Client: My target is a DUF4288 domain-containing protein from Verrucomicrobiae, and my binder is a nanobody.

Target: MYSNYSSRLVYWANVEFSYEPGSRHHGEYEGGFVYCFVQASDARDALEQFQIEFAGRKLGIRFIEFISLYADVPWQSEKDQLHYDKIAARASTSEEVIFDSFEIYERR

Starting design: QLQLVESGGGLVQAGGSMRLSCAASGSFRFQKFGWHRQAPGKQRELVAAINSDGTTYDDSVKGRFTISRDNTKNTVYLQMNSLKVEDTAVYYCARGHPLTNEWDYWGQGTQVTVSS

The predicted pose of the binder on its target:
């Protein structure tokens, strides 16, 4: 128990989602993409936590571009790194899944 | 799913100008994008790239081509001025993978033909 807690690190993912029945925007928008972050012991644990959070929000996961340890990112842009470092820092002190801004598909 | 759709290609006289557009659906913000081109019988080559920090250009197009993006329209542009016959190619928009930095999503391409 304690060793698992002490070894949790920030994982992040870029997730394509759909608005399911019961979600705030169902019928208005189809879905989009969002970067999400969580403390987890490994990628499988991170995936499970994302799945629980999306389900609780009535968001269907349609595609996961990646799930990766945040610390391993080979940043080529300082501005991008600064942006995501802030979110990862919030995630590192939280038991919750932390979301960046949602990128919603254009209405059709 | 992420899709990239190029437009704006066509026939233009040498010395003329043309602007290509690349409309992206899906994840757009904080992404690296690049314009590539492939002339008949040649390897595809990177022409210009843009990320959050700035832009880079192949030496053959510096001063003539400008890559830009409009985050409100999820669109990347390539403004091509002082066009030369050797700029004739199919132009492709591509996105860089955030973890590998390899070009992993490609559009279908748009033909640019520069006549003398």
């Amino acid at each position: 128990m304690y060793s698992n807690y002490s070894s949790r690190l920030v994982y992040w993912a870029n997730v394509e989602f759909s608005y399911e029945p019961g979600s705030r925007h169902h019928g208005e928008y189809e879905g989009g993409f969002v970067y999400c972050f969580v403390q987890a012991s490994d990628a499988r644990d991170a995936l499970e936590q994302f799945q629980i959070e999306f389900a609780g929000r009535k968001l269907g996961i349609r595609f996961i571009e990646f799930i990766s340890l945040y610390a391993d990112v080979p940043w080529q842009s300082e501005k991008d790194q600064l942006h995501y470092d802030k979110i990862a820092a919030r995630a590192s002190t939280s038991e919750e899944v932390i979301f960046d801004s949602f990128e919603i598909y254009e209405r059709r | 799913q992420l899709q990239l759709v190029e437009s704006g290609g066509g026939l233009v006289q040498a010395g003329g100008s043309m602007r290509l557009s690349c409309a992206a659906s899906g994840s757009f913000r904080f992404q690296k994008f690049g314009w590539h081109r492939q002339a008949p019988g040649k390897q595809r080559e990177l022409v210009a790239a843009i990320n959050s920090d700035g832009t880079t250009y192949d030496d053959s197009v510096k001063g003539r081509f400008t890559i830009s993006r409009d985050n409100t329209k999820n669109t990347v542009y390539l403004q091509m001025n002082s066009l030369k016959v050797e700029d004739t190619a199919v132009y492709y928009c591509a996105r860089g993978h955030p973890l590998t930095n390899e070009w992993d999503y490609w559009g279908q391409g748009t033909q640019v033909t520069v006549s003398s």

How does the nanobody sit on it?

Consultant: All structures and binding effects here are computed, not measured. Numbering is sequential along each chain, not by an antibody scheme.

CDR1 reaches from target N14, F33 and E103 to a helix carrying D80, H83 and Y84. CDR2 hydrogen bonds to target S77 through D80. CDR3 lies against target W12, E65 and F66 and the loop around P74. Each mutant is compared with the parent sequence, meaning the best design so far.

Client: Binder N51, in CDR2, only grazes target Q76 and S77. Should I prioritize N51V?

Consultant: No, predicted binding falls sharply, and the mutant has no reliable placement on the target. Such light contacts don't explain the loss; perhaps the branched valine disturbs the shape of CDR2.

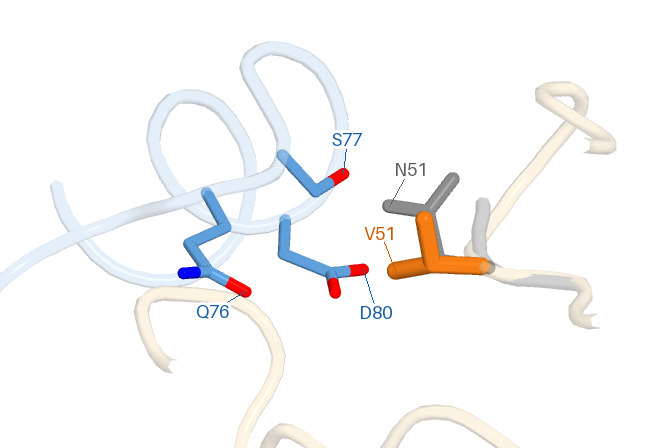
N51V is overlaid on the parent's pose near target Q76, S77 and D80, with the old side chain gray, the new one orange and target residues blue. In every panel, a dashed line is a polar contact in that particular model; the description keeps to bonds found in a majority of the models.

Client: In CDR3, N101 hydrogen bonds to the target's P74 backbone and rests against Q76. Does N101R do anything to binding?

Consultant: Not really, it's predicted to be neutral, so the parent sequence stays. Arginine keeps both interactions and adds packing against P74, apparently to little benefit.

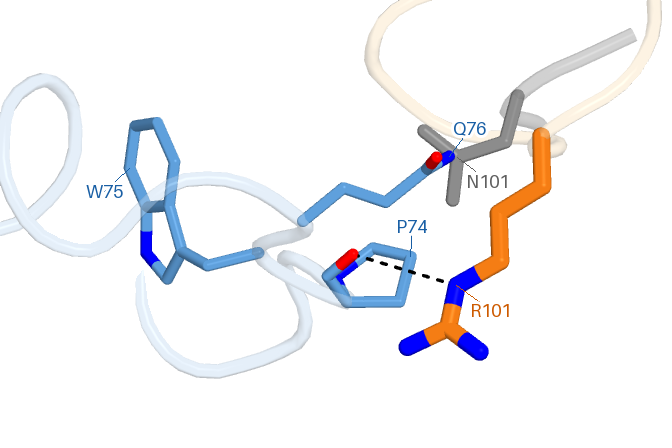
N101R is shown with target P74, W75 and Q76.

Client: F30, in CDR1, lies against target D80, H83 and Y84. Is F30R a favourable change?

Consultant: Yes, it's predicted to be favourable, and it joins the parent sequence. Arginine still lies along H83 and Y84, but adds a salt bridge to D80 and a hydrogen bond to H83. Binder L2 also meets target F33. Arginine probably suits this helix because it offers both a long stem for packing and a charge for the acid.

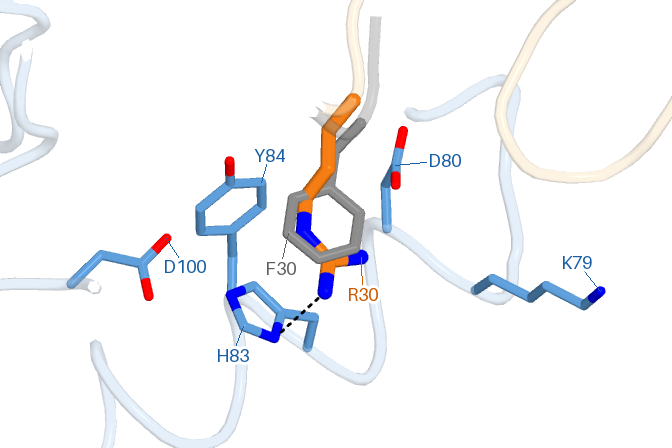
F30R is shown with target D80, H83 and Y84.

Client: CDR1's S27 hydrogen bonds to target N14 and touches F33. Quick check on S27Y: gain, loss, or wash?

Consultant: A predicted loss. Tyrosine spreads over target N14, F33, Y35 and E103, but the hydrogen bond goes, as does binder L2's contact with F33. The broader packing seemingly can't replace a small polar fit.

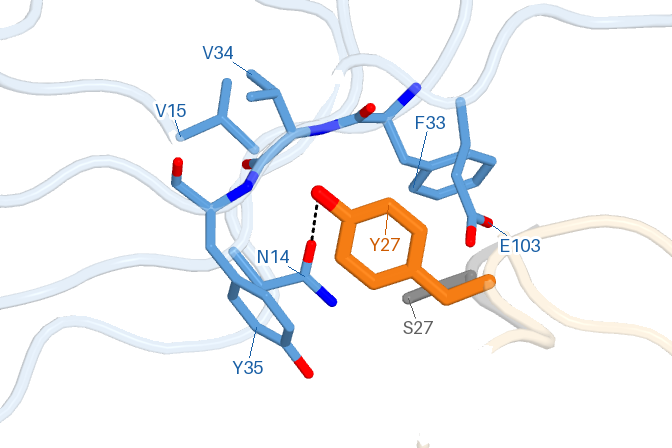
S27Y is shown among target N14, F33, Y35 and E103.

Client: R95, in CDR3, forms a salt bridge with target E65. Should R95Y be a priority?

Consultant: No, expected binding drops steeply, and no convincing bound arrangement emerges. Removing the positive charge may leave target E65 facing binder D104 without compensation, though arginine could also be supporting the loop.

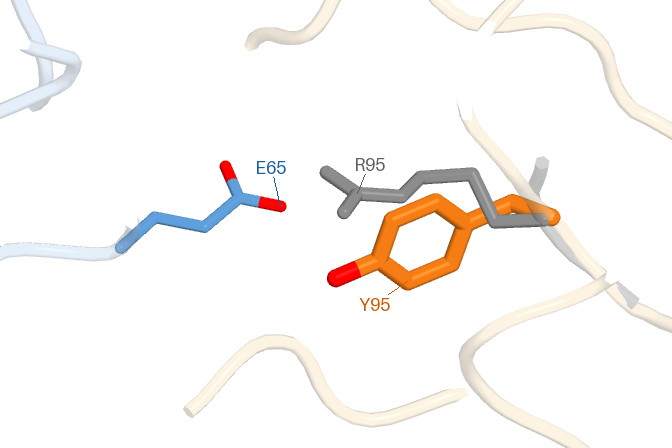
R95Y is overlaid on the parent's pose beside target E65.

Client: Q31, in CDR1, hydrogen bonds to target Y35. Does Q31R affect binding at all?

Consultant: Yes, it strengthens predicted binding and is carried forward. Arginine trades that bond for a salt bridge with target E65. Binder Q1 loses its backbone bond to target E16, and binder L2 leaves F33, so the new charge pair appears to outweigh those losses.

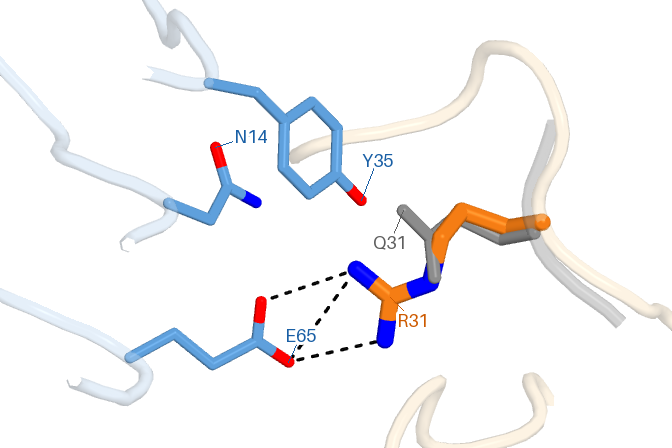
Q31R is shown with target N14, Y35 and E65.

Client: CDR1's R29 leans on target E103 and bonds to it through its own backbone. Would R29L be favourable?

Consultant: Neither favourable nor harmful in the prediction, so R29 stays. Leucine keeps both interactions, which suggests that the backbone and some packing matter more here than charge.

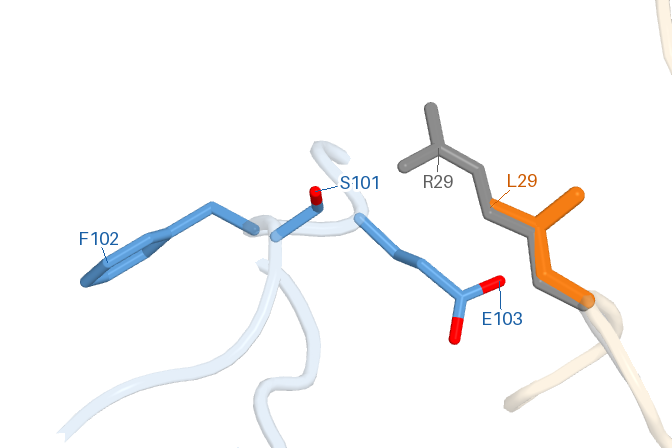
R29L is shown with target S101, F102 and E103.

Client: L99, in CDR3, nestles against target W12, F66 and S68. Is L99Y a gain, loss, or wash?

Consultant: A large predicted loss. The mutant finds no dependable binding position. Tyrosine's long, rigid ring is probably a poor fit for the space leucine occupies.

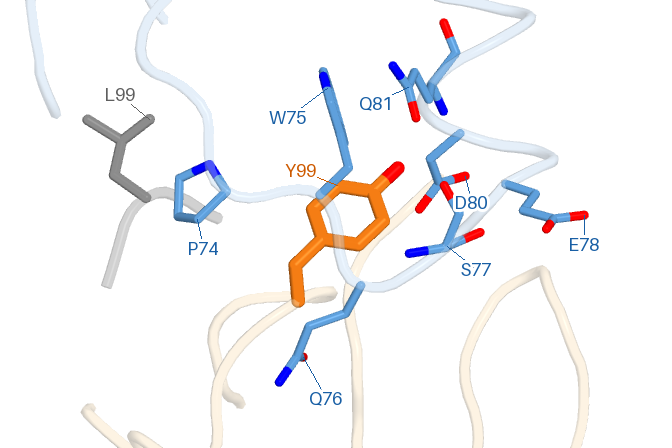
L99Y is overlaid on the parent's pose near target P74, W75, Q76 and S77.

Client: S52, in CDR2, hydrogen bonds to target D80. Should I put S52R high on my list?

Consultant: No, modelled binding is far weaker. Arginine touches D80 but forms neither the hydrogen bond nor a salt bridge. Opposite charges still need suitable geometry, and this spot seems to require a short side chain.

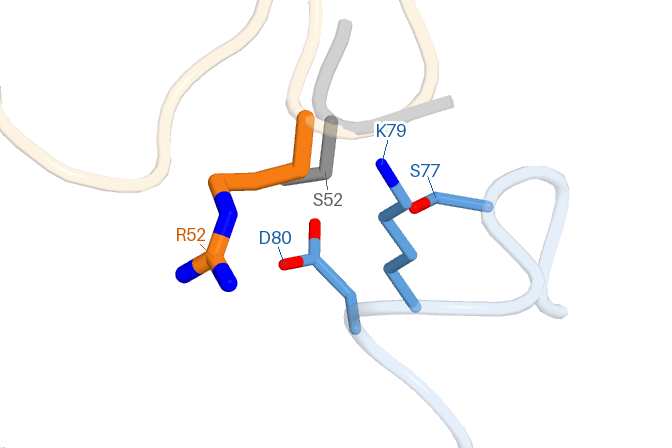
S52R is shown with target S77, K79 and D80.

Client: Binder N101 still bonds to the target's P74 backbone and touches Q76. Does N101K change anything?

Consultant: Not really, predicted binding is about the same, and the mutation isn't kept. Lysine touches Q76 but loses the P74 bond, and binder L99 leaves target S68. A new backbone hydrogen bond from binder T100 to Q76 may compensate.

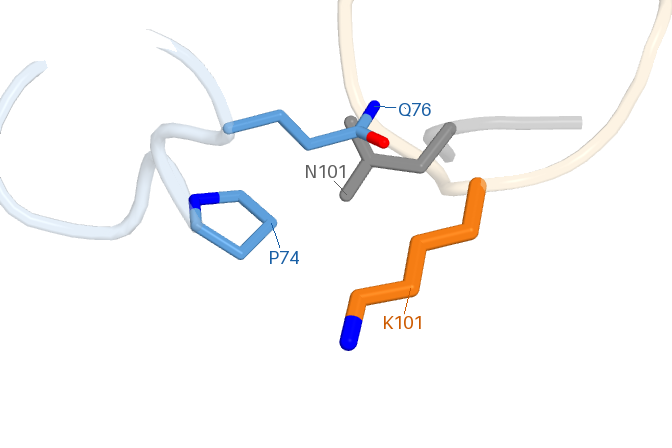
N101K is shown with target P74 and Q76.

Client: Back to binder L99, against target W12, F66 and S68. Could you say whether L99P is favourable?

Consultant: Yes, the prediction is favourable, and it enters the parent sequence. Proline keeps only the F66 contact, but its surroundings rearrange. Binder L2 meets target F33 and E65, and binder H97 hydrogen bonds to E65. That glutamate loses its salt bridge with binder R95, but also its repulsive neighbour, binder D104. Proline's restricted backbone may hold CDR3 in a better shape.

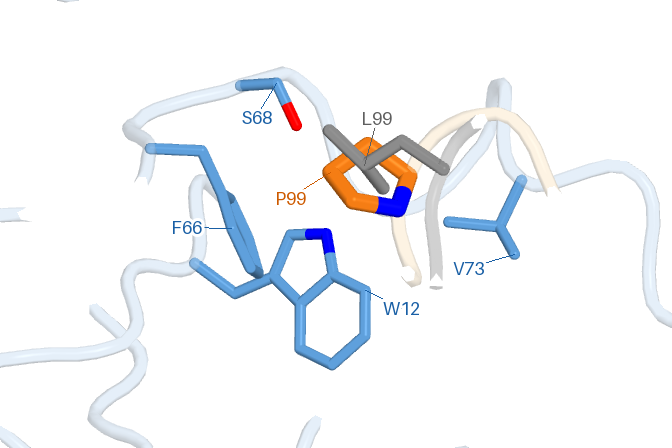
L99P is shown with target W12, F66, S68 and V73.

Client: In this parent sequence, N101 has the same contacts with target P74 and Q76. N101K here: gain, loss, or wash?

Consultant: A predicted loss. Lysine touches both residues without the hydrogen bond, and binder T100 gains nothing to replace it. Target E65 swaps binder L2 and H97 for R95 and D104, while binder D53 loses its packing against target K79. The cost of a mutation evidently can depend on the surrounding loop.

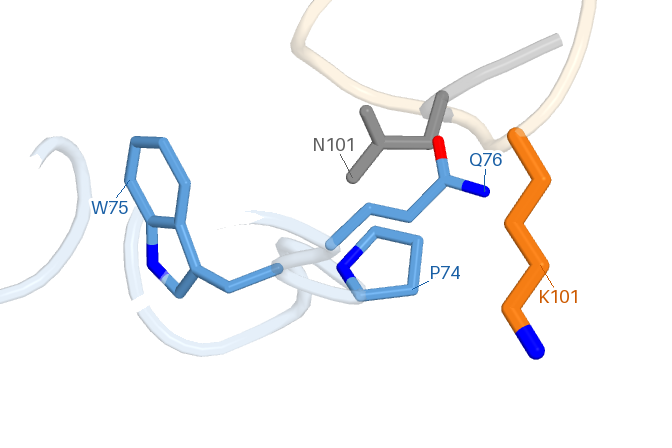
N101K is shown with target P74, W75 and Q76.

Client: Binder P99 sits against target F66. Is P99G worth prioritizing?

Consultant: No, computed binding falls a long way. Glycine only brushes target V73 and P74. Binder L2 loses F33 and E65, H97 loses its bond to E65, and binder R95 and D104 return to that glutamate. A flexible residue undoing the rearrangement fits the idea that proline shapes the loop.

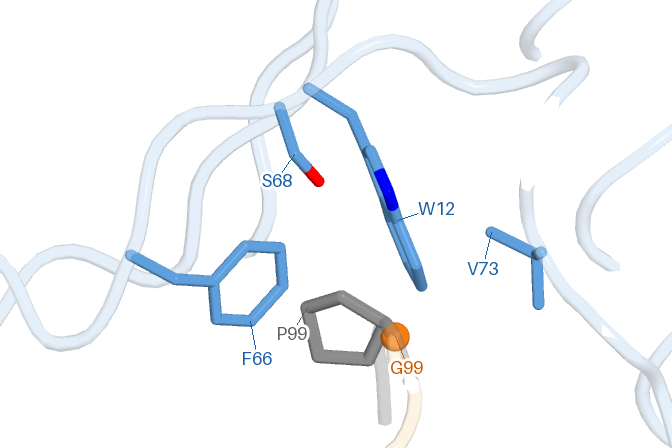
P99G is shown with target W12, F66, S68 and V73.

Client: T100, in CDR3, makes only glancing contact with target P74. Does T100F do anything?

Consultant: Yes, it greatly weakens predicted binding. Phenylalanine finds no lasting partner. Binder P98 loses target Y35 and F66, and binder Y105 loses its bond to target E65, although the R95 salt bridge returns. The bulky ring probably distorts CDR3.

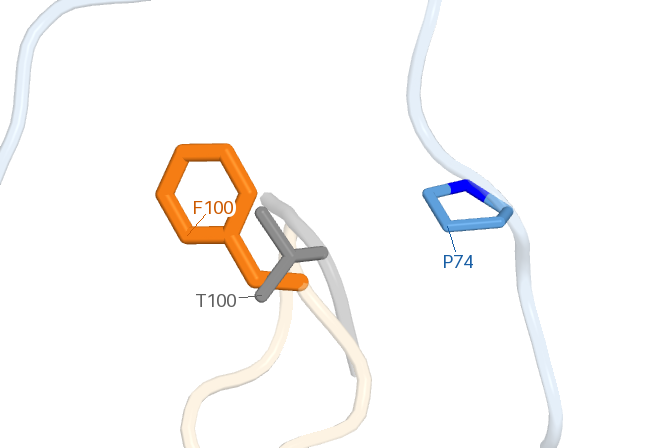
T100F is shown beside target P74.

Client: Binder S52 still hydrogen bonds to target D80. Is S52Y favourable for binding?

Consultant: No, it's predicted to be strongly unfavourable, with no trustworthy fit to the target. Tyrosine has a hydroxyl too, but holds it much farther out. As with arginine, size is the likely problem.

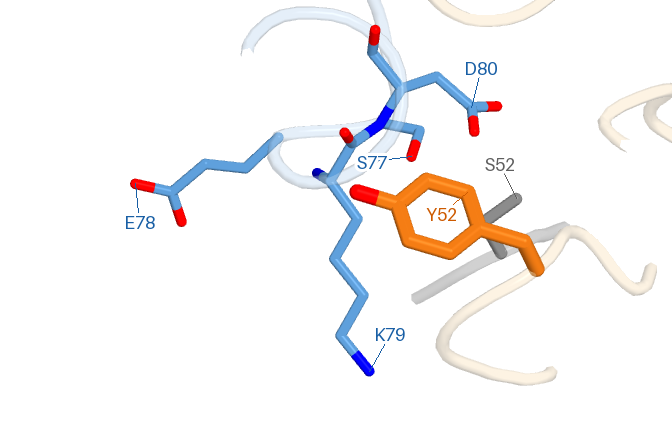
S52Y is overlaid on the parent's pose near target S77, E78, K79 and D80.

Client: The backbone of F28, in CDR1, hydrogen bonds to target E103. Sanity check on F28K: gain, loss, or wash?

Consultant: A heavy predicted loss, leaving the nanobody's placement uncertain. The contact doesn't explain it, since lysine has the same backbone. The aromatic ring may help hold CDR1 in shape.

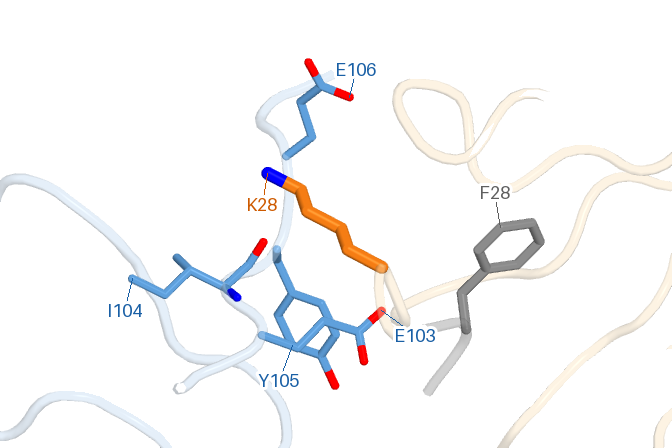
F28K is overlaid on the parent's pose near target E103, I104, Y105 and E106.

Client: D53, in CDR2, hydrogen bonds to target S77 and the backbone of E78 and K79, and rests against S77 and K79. Should I prioritize D53Y?

Consultant: No, expected binding is much poorer, and no credible complex emerges. Aspartate is well suited to accepting bonds from exposed backbone amides at the start of a helix, a role tyrosine probably cannot fill.

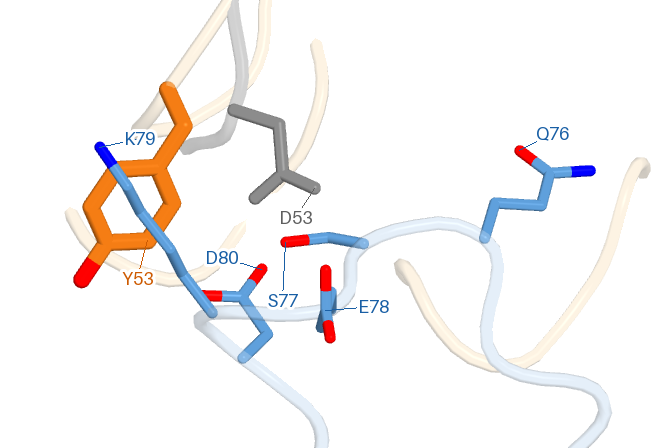
D53Y is overlaid on the parent's pose near target S77, E78 and K79.

Client: Which design comes out best overall?

Consultant: F30R+Q31R+L99P, with far better predicted binding than the starting design and a confidently modelled interface.

Its sequence: QLQLVESGGGLVQAGGSMRLSCAASGSFRRRKFGWHRQAPGKQRELVAAINSDGTTYDDSVKGRFTISRDNTKNTVYLQMNSLKVEDTAVYYCARGHPPTNEWDYWGQGTQVTVSS

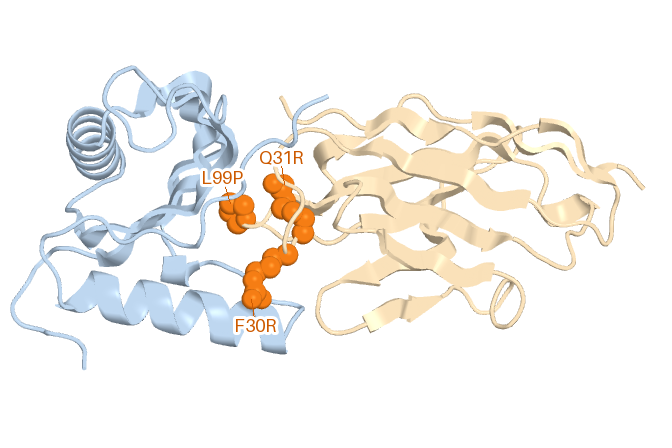
The whole final complex shows the target in pale blue, the binder in pale orange and the side chains of F30R+Q31R+L99P as orange spheres.

Client: So what does this target want from a binder?

Consultant: The predictions favour arginines at binder positions 30 and 31, paired with target D80 and E65. They favour short polar side chains where hydrogen bonds appear to need a close fit: S27 for target N14, S52 for D80, and D53 for the start of the helix at E78. In CDR3, they favour proline at 99, in an arrangement where binder P98 and P99 cover target F66 while binder H97 and Y105 bond to E65.

They also favour keeping binder N51, F28, R95 and T100, whose side chains may matter for loop shape. Leucine at 29 and arginine at 101 are tolerated in earlier parent sequences, without predicted benefit. They argue against lysine at 101 alongside P99, glycine or tyrosine at 99, and bulky replacements at 27, 52, 53 or 100.